The target is the negative regulator GrlR from Enterobacterales.

Target sequence: MKDGIYKLIFNTNVNRNGMLNGILTVRDGRINGGDYVCYYKGKVSGSTAEVKSVPHNKHDTNAFNGHSPVDLELRIEEHGAAYLFKGNVVGDRSNEIHGELHFLSDLA

Starting nanobody, numbered sequentially along the chain: QVQLQESGGGLVQAGGSLRLSCAASGSVSSLYTLTWYRQAPGKQREWVATMFTDGLIGYASSVEGRFTLSRDNAKNTVYLQMNSLKPEDTAVYYCNLYQDDENYWGQGTQVTVSS

Predicted complex (target, then binder):
């Protein structure tokens, strides 16, 4: 993936309230970011990524309707100026996530 | 505000085809994401396919190669062409439109695939 700041738009198969959004950065294959409820950290390697999502807001549930950190295994596909991803919670293929990443800016 | 109406569902034999439509009306932006989901009885809602803001398309692995999204910009309508249908494709299909950090939902259309 190109280094930069990305708009994240995503959902899960268990969240019934529609698409969610967040922000993340990519630097040398390292992912860092967050949304209103969770922060993220992870790695991109080729067409795959491993991401940990960790709650920082105790008053809300994460996109999987829980309060605990989740480990995600993702596949990523480049399409023009954007990336699509899909995947699942590690160890629980029934909890699925999908979304898009849109380049916003170069890193500082 | 945006209103969505799904149509095109019905009963079809396995191996057959259907085309679903999601027609959007109201204050529809030129920058929206449109997603099809489906939910079978007793199961969790499942992502099917998304058309992203720039026309980029993603499919769930269970439908890739069989389902195709397309858009008619003049009608603010997104189509889901479903080919080679299987009984496991039986579900209520919902469209979701996301624009300006807001989500809009349709009421759903039933697809039933008989063996």
């Amino acid at each position: 993936m190109k280094d930069g700041i990305y708009k994240l738009i995503f959902n899960t198969n268990v969240n019934r309230n529609g698409m969610l959004n967040g922000i993340l950065t990519v630097r040398d294959g390292r992912i860092n970011g967050g949304d209103y409820v969770c922060y993220y950290k992870g790695k991109v390697s080729g067409s795959t990524a491993e991401v940990k999502s960790v709650p920082h807001n105790k008053h809300d549930t994460n996109a999987f309707n829980g309060h605990s950190p989740v480990d995600l295994e993702l596949r990523i596909e480049e399409h023009g100026a954007a990336y699509l991803f899909k995947g699942n919670v590690v160890g629980d293929r029934s909890n699925e996530i999908h979304g898009e990443l849109h380049f916003l800016s170069d890193l500082a | 505000q945006v209103q969505l109406q799904e149509s095109g569902g019905g009963l079809v034999q396995a191996g057959g085809s259907l085309r679903l439509s999601c027609a959007a009306s109201g204050s529809v932006s030129s920058l929206y994401t449109l997603t099809w989901y489906r939910q079978a009885p007793g199961k969790q809602r499942e992502w099917v396919a998304t058309m992203f803001t720039d026309g980029l398309i993603g499919y769930a692995s269970s439908v890739e190669g069989r389902f195709t999204l397309s858009r008619d910009n003049a009608k603010n309508t997104v189509y889901l062409q479903m080919n080679s249908l299987k009984p496991e494709d039986t579900a209520v299909y919902y469209c979701n439109l996301y624009q300006d950090d807001e989500n809009y939902w349709g009421q759903g259309t039933q697809v039933t695939v008989s063996s």

Every structure here is computed, and every effect on binding is a prediction drawn from those models rather than a measurement.

Is a candidate with T50→S and Y98→W a stronger binder? No, it is predicted to be weaker, and the starting nanobody remains the working design. The binder's T50, in CDR2, only grazes the target's H98. The binder's Y98, in CDR3, does more, resting against the target's I9 and M19 and hydrogen bonding to N21. Tryptophan is bulkier and lacks the hydroxyl, so it may fit poorly, but the candidate has no reliable pose in which to check.

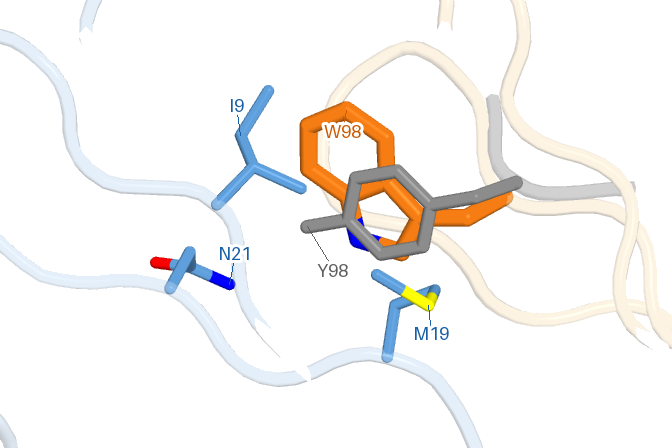
Y98→W beside the target's I9, M19 and N21, with the old side chain in gray, the new one in orange and the target's residues in blue. Dashes in these pictures mark polar contacts in a single prediction; the text counts only contacts that most of the models share.

Do D54→S and G58→F, both in CDR2, improve binding? Yes, an improvement is predicted, and this becomes the working design. D54 hardly reaches the target's A82, whereas serine lies against H79 and hydrogen bonds to E100 through both backbone and side chain. Removing a negative charge near that glutamate plausibly helps. G58 only brushes the target's L84, whereas phenylalanine lays a ring against K86 and H98.

Elsewhere, the binder's Y37 gains contact with the target's R16 and a hydrogen bond to the G18 backbone, the binder's F52 reaches M19, and the binder's T33 loses its hydrogen bond to E100. The two edits arrive together, so neither can claim the gain alone.

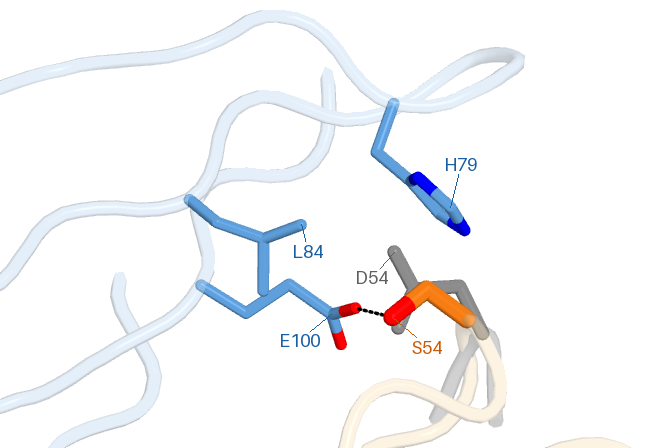
D54→S near the target's H79, L84 and E100, with the old binder laid onto the new pose.

Might F52→R with Y98→F be expected to bind more poorly? Yes, far poorer binding is expected, with no dependable pose. F52, in CDR2, covers a broad patch made of the target's I9, M19, L84, H98, G99 and E100. Arginine brings a long, charged chain to that largely greasy surface. Phenylalanine at binder position 98 keeps the ring but gives up the hydroxyl that can bond to the target's N21. Either edit could be responsible.

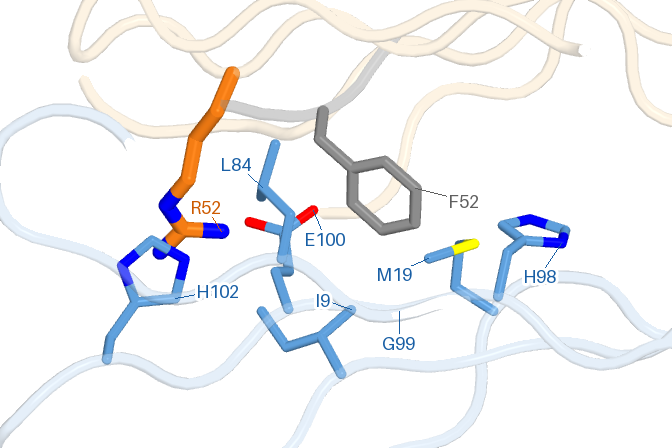
F52→R among the target's I9, M19, L84, H98, G99, E100 and H102.

Should the pairing of F52→I and Y98→V be avoided? Yes, predicted binding drops sharply, and the model cannot place the binder with confidence. Both edits stay hydrophobic but exchange a flat ring for a shorter, branched side chain. Valine probably cannot span the target's I9 and M19 as tyrosine does, and it has nothing to offer N21. Isoleucine's own effect cannot be separated from that.

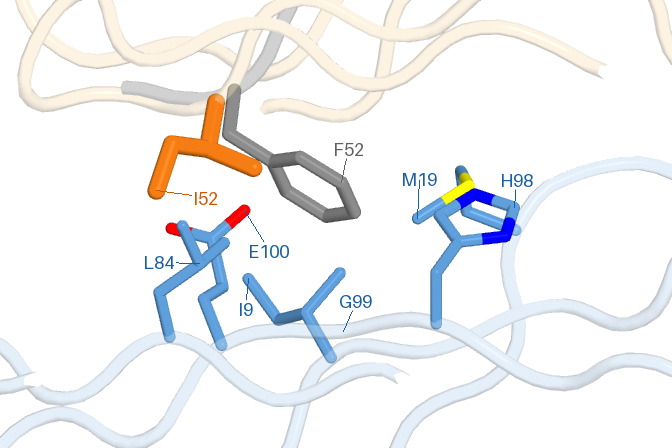
F52→I with the target's I9, M19, L84, H98, G99 and E100.

What outcome should we expect from N96→R and N103→D in CDR3? Binding is likely to be much impaired relative to the working design, and no trustworthy pose emerges. Both asparagines face a target loop: N96 lightly touches G18 and M19, while N103 sits against G18 and hydrogen bonds to the M19 backbone. Arginine may crowd this spot, and aspartate lacks the amide group that lets asparagine donate a hydrogen bond.

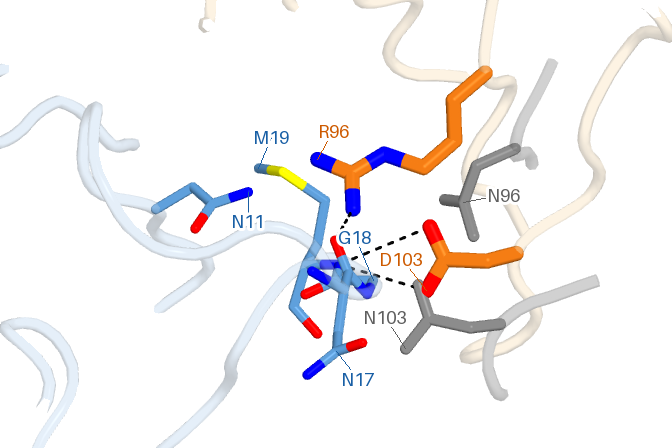
N96→R and N103→D near the target's N11, N17, G18 and M19.

Does S54→N with F58→E make a stronger binder? No, the prediction is a weaker one. Asparagine loses serine's hydrogen bonds to the target's E100 and only skims H79. Glutamate forms a salt bridge with the target's K86, but gives up the ring's packing against K86 and H98. The binder's Y37 also loses its hold on R16 and G18, and F52 leaves M19, although T33 regains its bond to E100. The new salt bridge, perhaps too exposed to water, apparently does not repay these losses.

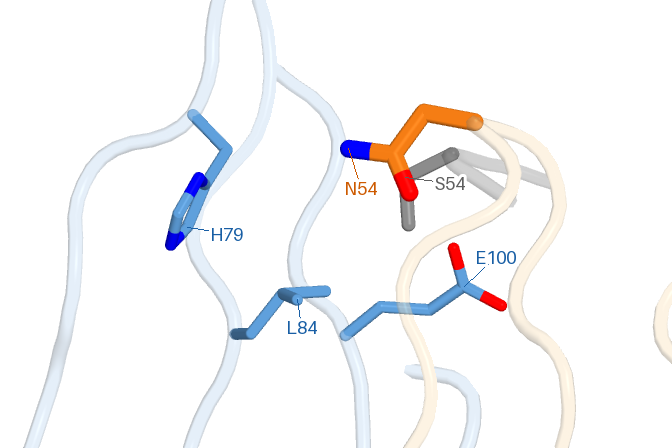
S54→N beside the target's H79, L84 and E100.

Does the candidate with N96→I and Y98→I represent an improvement? No, it is a large predicted regression, without a credible pose. N96 has little contact to lose at the target's G18 and M19, though a branched hydrophobic group might disturb CDR3. At position 98, isoleucine removes both the ring against the target's I9 and M19 and the bond to N21, which suggests that greasiness alone is not enough there.

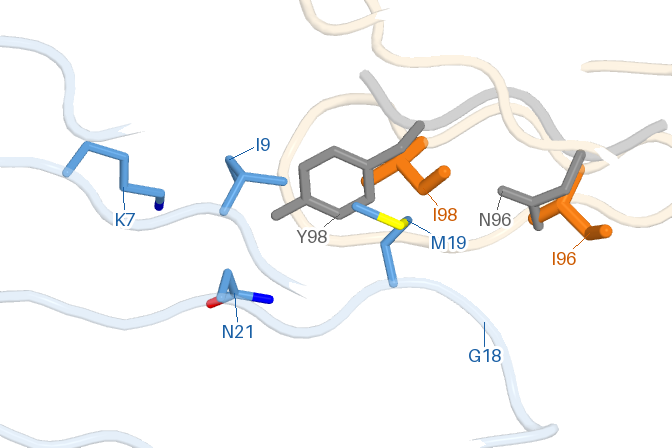
N96→I and Y98→I near the target's K7, I9, G18, M19 and N21.

Might we expect poorer binding from L56→M and Y98→R? Yes, much poorer, and the modelled placement is unreliable. L56, in CDR2, leans on the target's L84, and methionine is a fairly conservative substitute. Arginine is the more drastic edit, putting a positive charge by the target's hydrophobic I9 and M19, not far from the positive K7. That makes it the likelier culprit, though this is an inference.

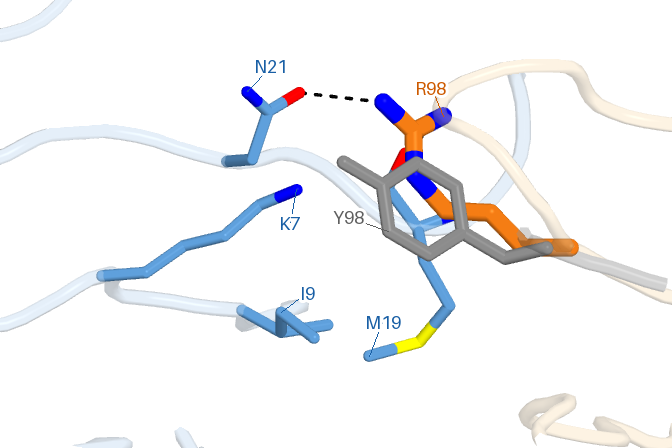
Y98→R with the target's K7, I9, M19 and N21.

Is F52→N together with Y98→F something to avoid? Yes, computed binding falls steeply, and no convincing pose is found. Asparagine is small and polar, a poor cover for the target's I9, M19 and L84. The binder's position 98 again loses the hydroxyl that can reach the target's N21. Y98→F has now fared badly with two different partners, but since both alter F52, we still cannot isolate its cost.

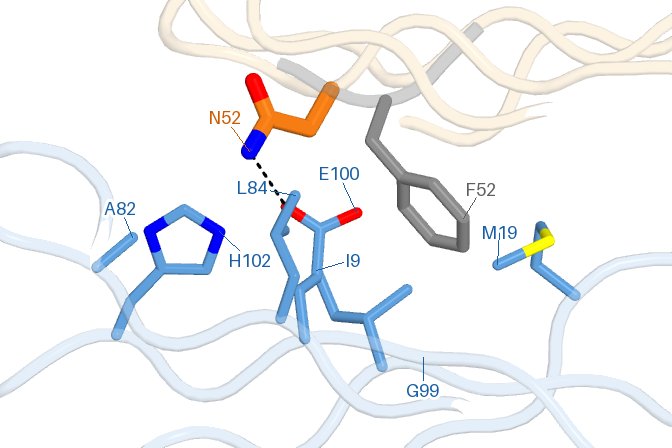
F52→N near the target's I9, M19, L84, G99 and E100.

How should T53→M with Y98→K compare with the working design? It is likely to bind far less well, and its pose is uncertain. T53, in CDR2, hydrogen bonds to the target's E100 through backbone and side chain, and both touches and bonds to H102. Methionine has no hydroxyl for the side-chain bonds. Lysine, like arginine earlier, replaces the ring on the target's I9 and M19 with a flexible cation near K7.

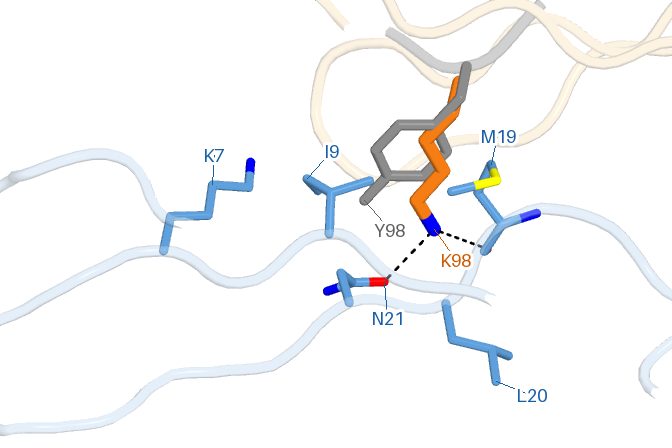
Y98→K beside the target's K7, I9, M19, L20 and N21.

Is the candidate carrying F52→E and Y98→R a stronger binder? No, it is predicted to be far weaker, with no settled pose. Two rings that share the target's I9 and M19 both become charged side chains. Burying charge is costly, and the new glutamate would also lie near the target's E100, where repulsion is plausible.

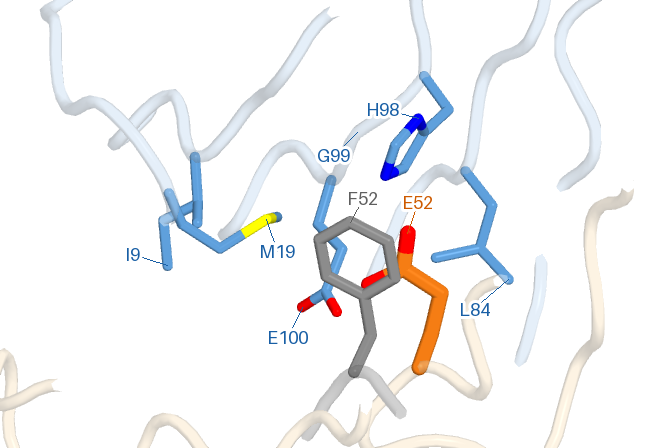
F52→E among the target's I9, M19, L84, H98, G99 and E100.

Do F52→H and S54→T amount to an improvement? No, predicted binding is neither better nor worse, and the working design stays. Histidine gives up phenylalanine's contacts with the target's I9, M19 and L84, but remains against H98, G99 and E100 and adds hydrogen bonds to H98 and E100. Threonine loses serine's bonds to E100 while touching H79 and L84, and the binder's T53 settles against E100.

Gains and losses seem to balance. With the binder's Y98 intact, F52 proves replaceable, so we should be cautious about blaming position 52 for the earlier collapses.

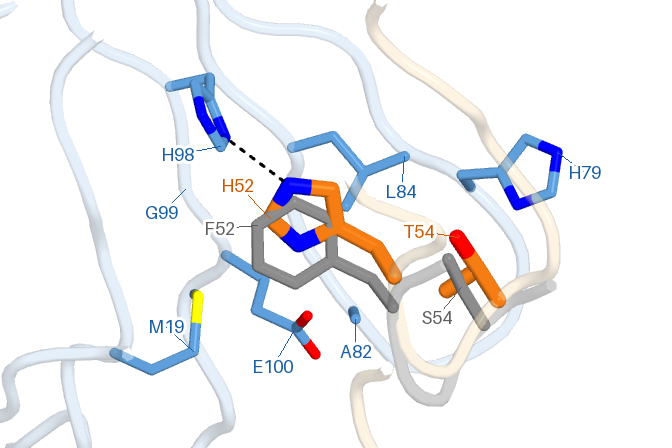
F52→H and S54→T with the target's M19, H79, L84, H98, G99 and E100.

Might Y98→I with D101→N bind more poorly? Yes, a large loss is expected, and the pose cannot be trusted. D101, in CDR3, forms a salt bridge with the target's K7, which neutral asparagine cannot keep. Isoleucine again strips away tyrosine's ring and hydroxyl at the target's I9, M19 and N21. Since Y98→I has also fared badly with D101 present, this tells us little about the salt bridge's worth.

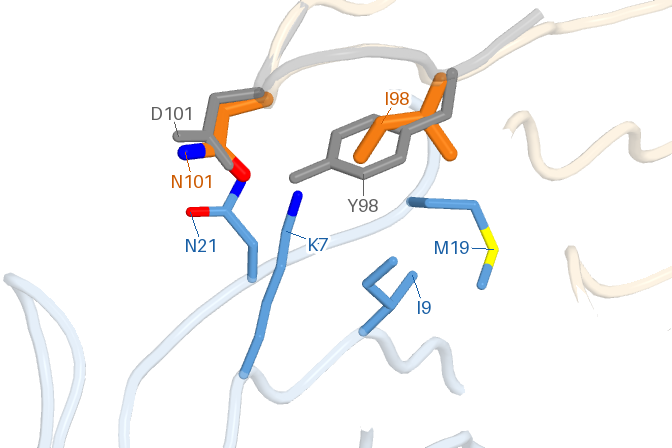
Y98→I and D101→N near the target's K7, I9, M19 and N21.

Should we steer clear of S54→F with F58→H? Yes, predicted binding drops a long way, leaving no secure pose. Phenylalanine puts a large nonpolar ring where serine touches the target's H79 and bonds to E100. Histidine offers the target's K86 and H98 a smaller, more polar ring than F58 does. Both candidates that replace F58 lose ground, although each also alters position 54.

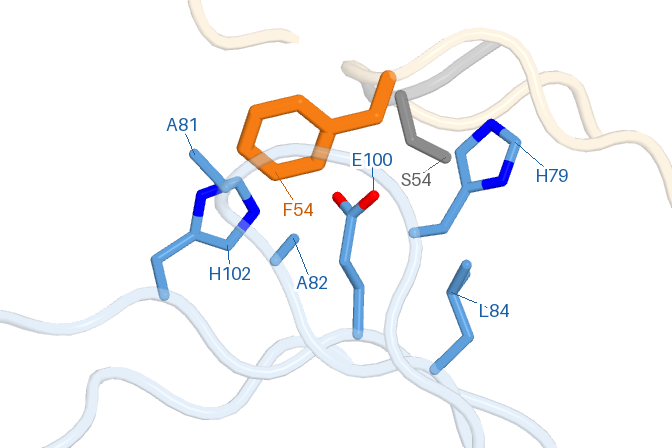
S54→F near the target's H79, A82, L84, E100 and H102, with the candidate laid onto the earlier design's pose.

What is the expected outcome of F52→L with L56→I? Binding is likely to be greatly improved, and both edits enter the working design. Leucine at 52 keeps only the target's G99 and E100 from phenylalanine's broad footprint. Isoleucine at 56 holds L84 and also reaches H79, and the binder's Y37 now lies against the target's G18. These contacts do not explain so large a gain. A smaller side chain at 52 may let the surfaces seat more comfortably, but neither edit is tested alone.

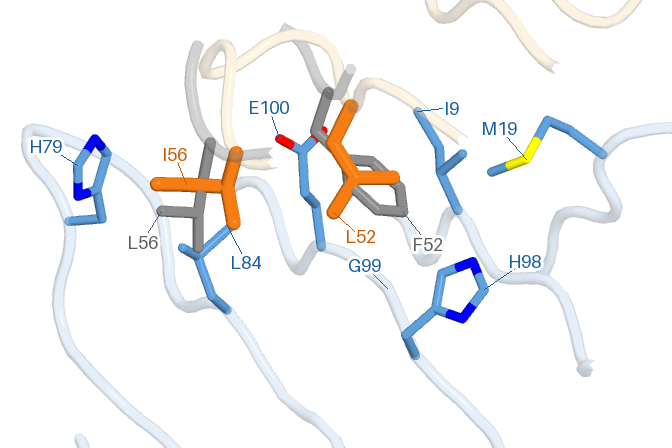
F52→L and L56→I with the target's I9, M19, H79, L84, H98, G99 and E100.

Do S54→H and N103→T give a stronger binder? No, it is predicted to bind about as well, and neither edit is kept. Histidine trades serine's bonds to the target's E100 for contact with H79. Threonine loses asparagine's hold on G18 and the M19 backbone, only brushing N17 and M19, and the binder's W105 leaves G18. New framework hydrogen bonds may compensate, from the binder's Y37 to the target's N15 backbone and from the binder's R45 to N17.

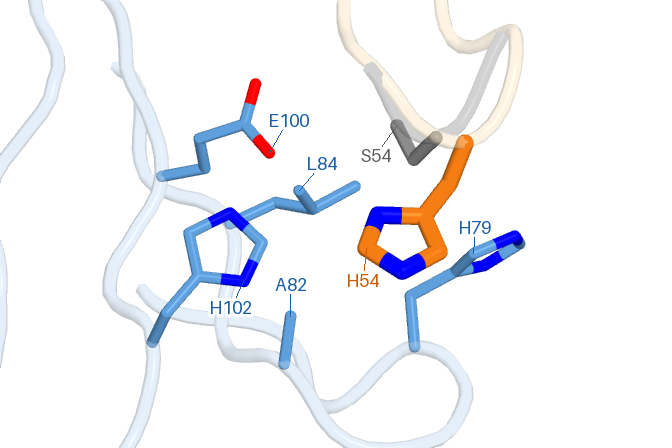
S54→H beside the target's H79, A82, L84, E100 and H102.

Does T53→I with I56→G improve binding to the target? Yes, an improvement is predicted, and both edits are carried forward. Isoleucine at 53 loses threonine's side-chain bond and packing with the target's E100, but keeps the backbone bond and rests against H102. Glycine at 56 all but abandons H79 and L84. Meanwhile, the binder's T50 gains contact with the target's M19, and S54 forms a backbone hydrogen bond to H79. Glycine's flexibility may let CDR2 settle closer, though the credit belongs to the pair.

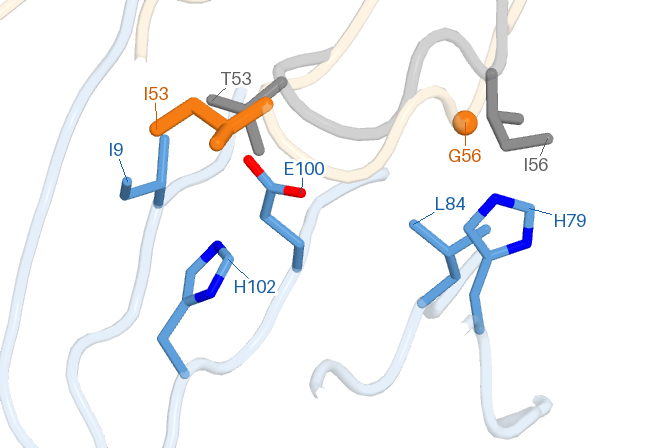
T53→I and I56→G near the target's I9, H79, L84, E100 and H102.

That candidate is the best overall, with a confidently modelled interface and far better predicted binding than the start. Its edits, all in CDR2, are F52→L, T53→I, D54→S, L56→G and G58→F.

Final sequence: QVQLQESGGGLVQAGGSLRLSCAASGSVSSLYTLTWYRQAPGKQREWVATMLISGGIFYASSVEGRFTLSRDNAKNTVYLQMNSLKPEDTAVYYCNLYQDDENYWGQGTQVTVSS

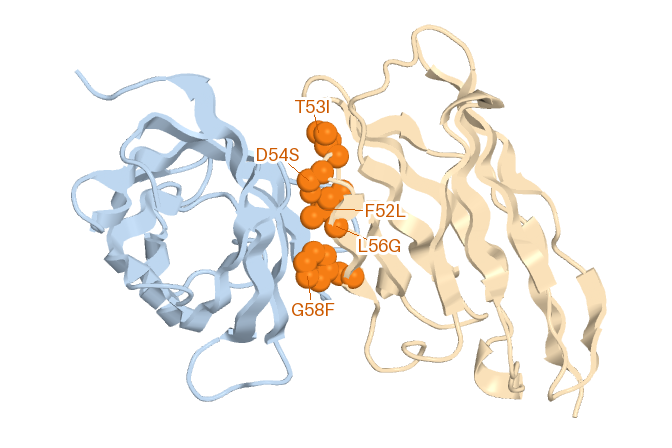
The whole final complex, with the target in pale blue, the binder in pale orange and the side chains that differ from the start as orange spheres.

So what does GrlR want from a binder? On the strands bearing its K7, I9 and N21, the predictions favor keeping the binder's Y98, whose ring covers I9 and M19 and whose hydroxyl can reach N21. Every candidate that replaces it fares worse, although always alongside another edit. They also favor retaining the acidic D101 opposite K7, on thinner evidence.

Across the target's H79, K86 and H98 to H102, the predictions favor a compact hydrophobic leucine at binder position 52, isoleucine at 53 with its backbone bonded to E100, a small polar serine at 54, glycine at 56 and phenylalanine at 58. Position 54 has some latitude, since threonine and histidine both appear in neutral candidates. The target's loop from N13 to M19 is held by the binder's polar N103 and by framework residues Y37, Q44, R45, W47 and W105, whose aromatic faces and hydrogen bonds seem worth preserving.

The predictions lean against charged side chains at binder positions 52 and 98, against adding charges at 96 and 103 together, and against trading the ring at 58 for a salt bridge. In these models, a fuller set of contacts at one position matters less than how well the whole loop fits.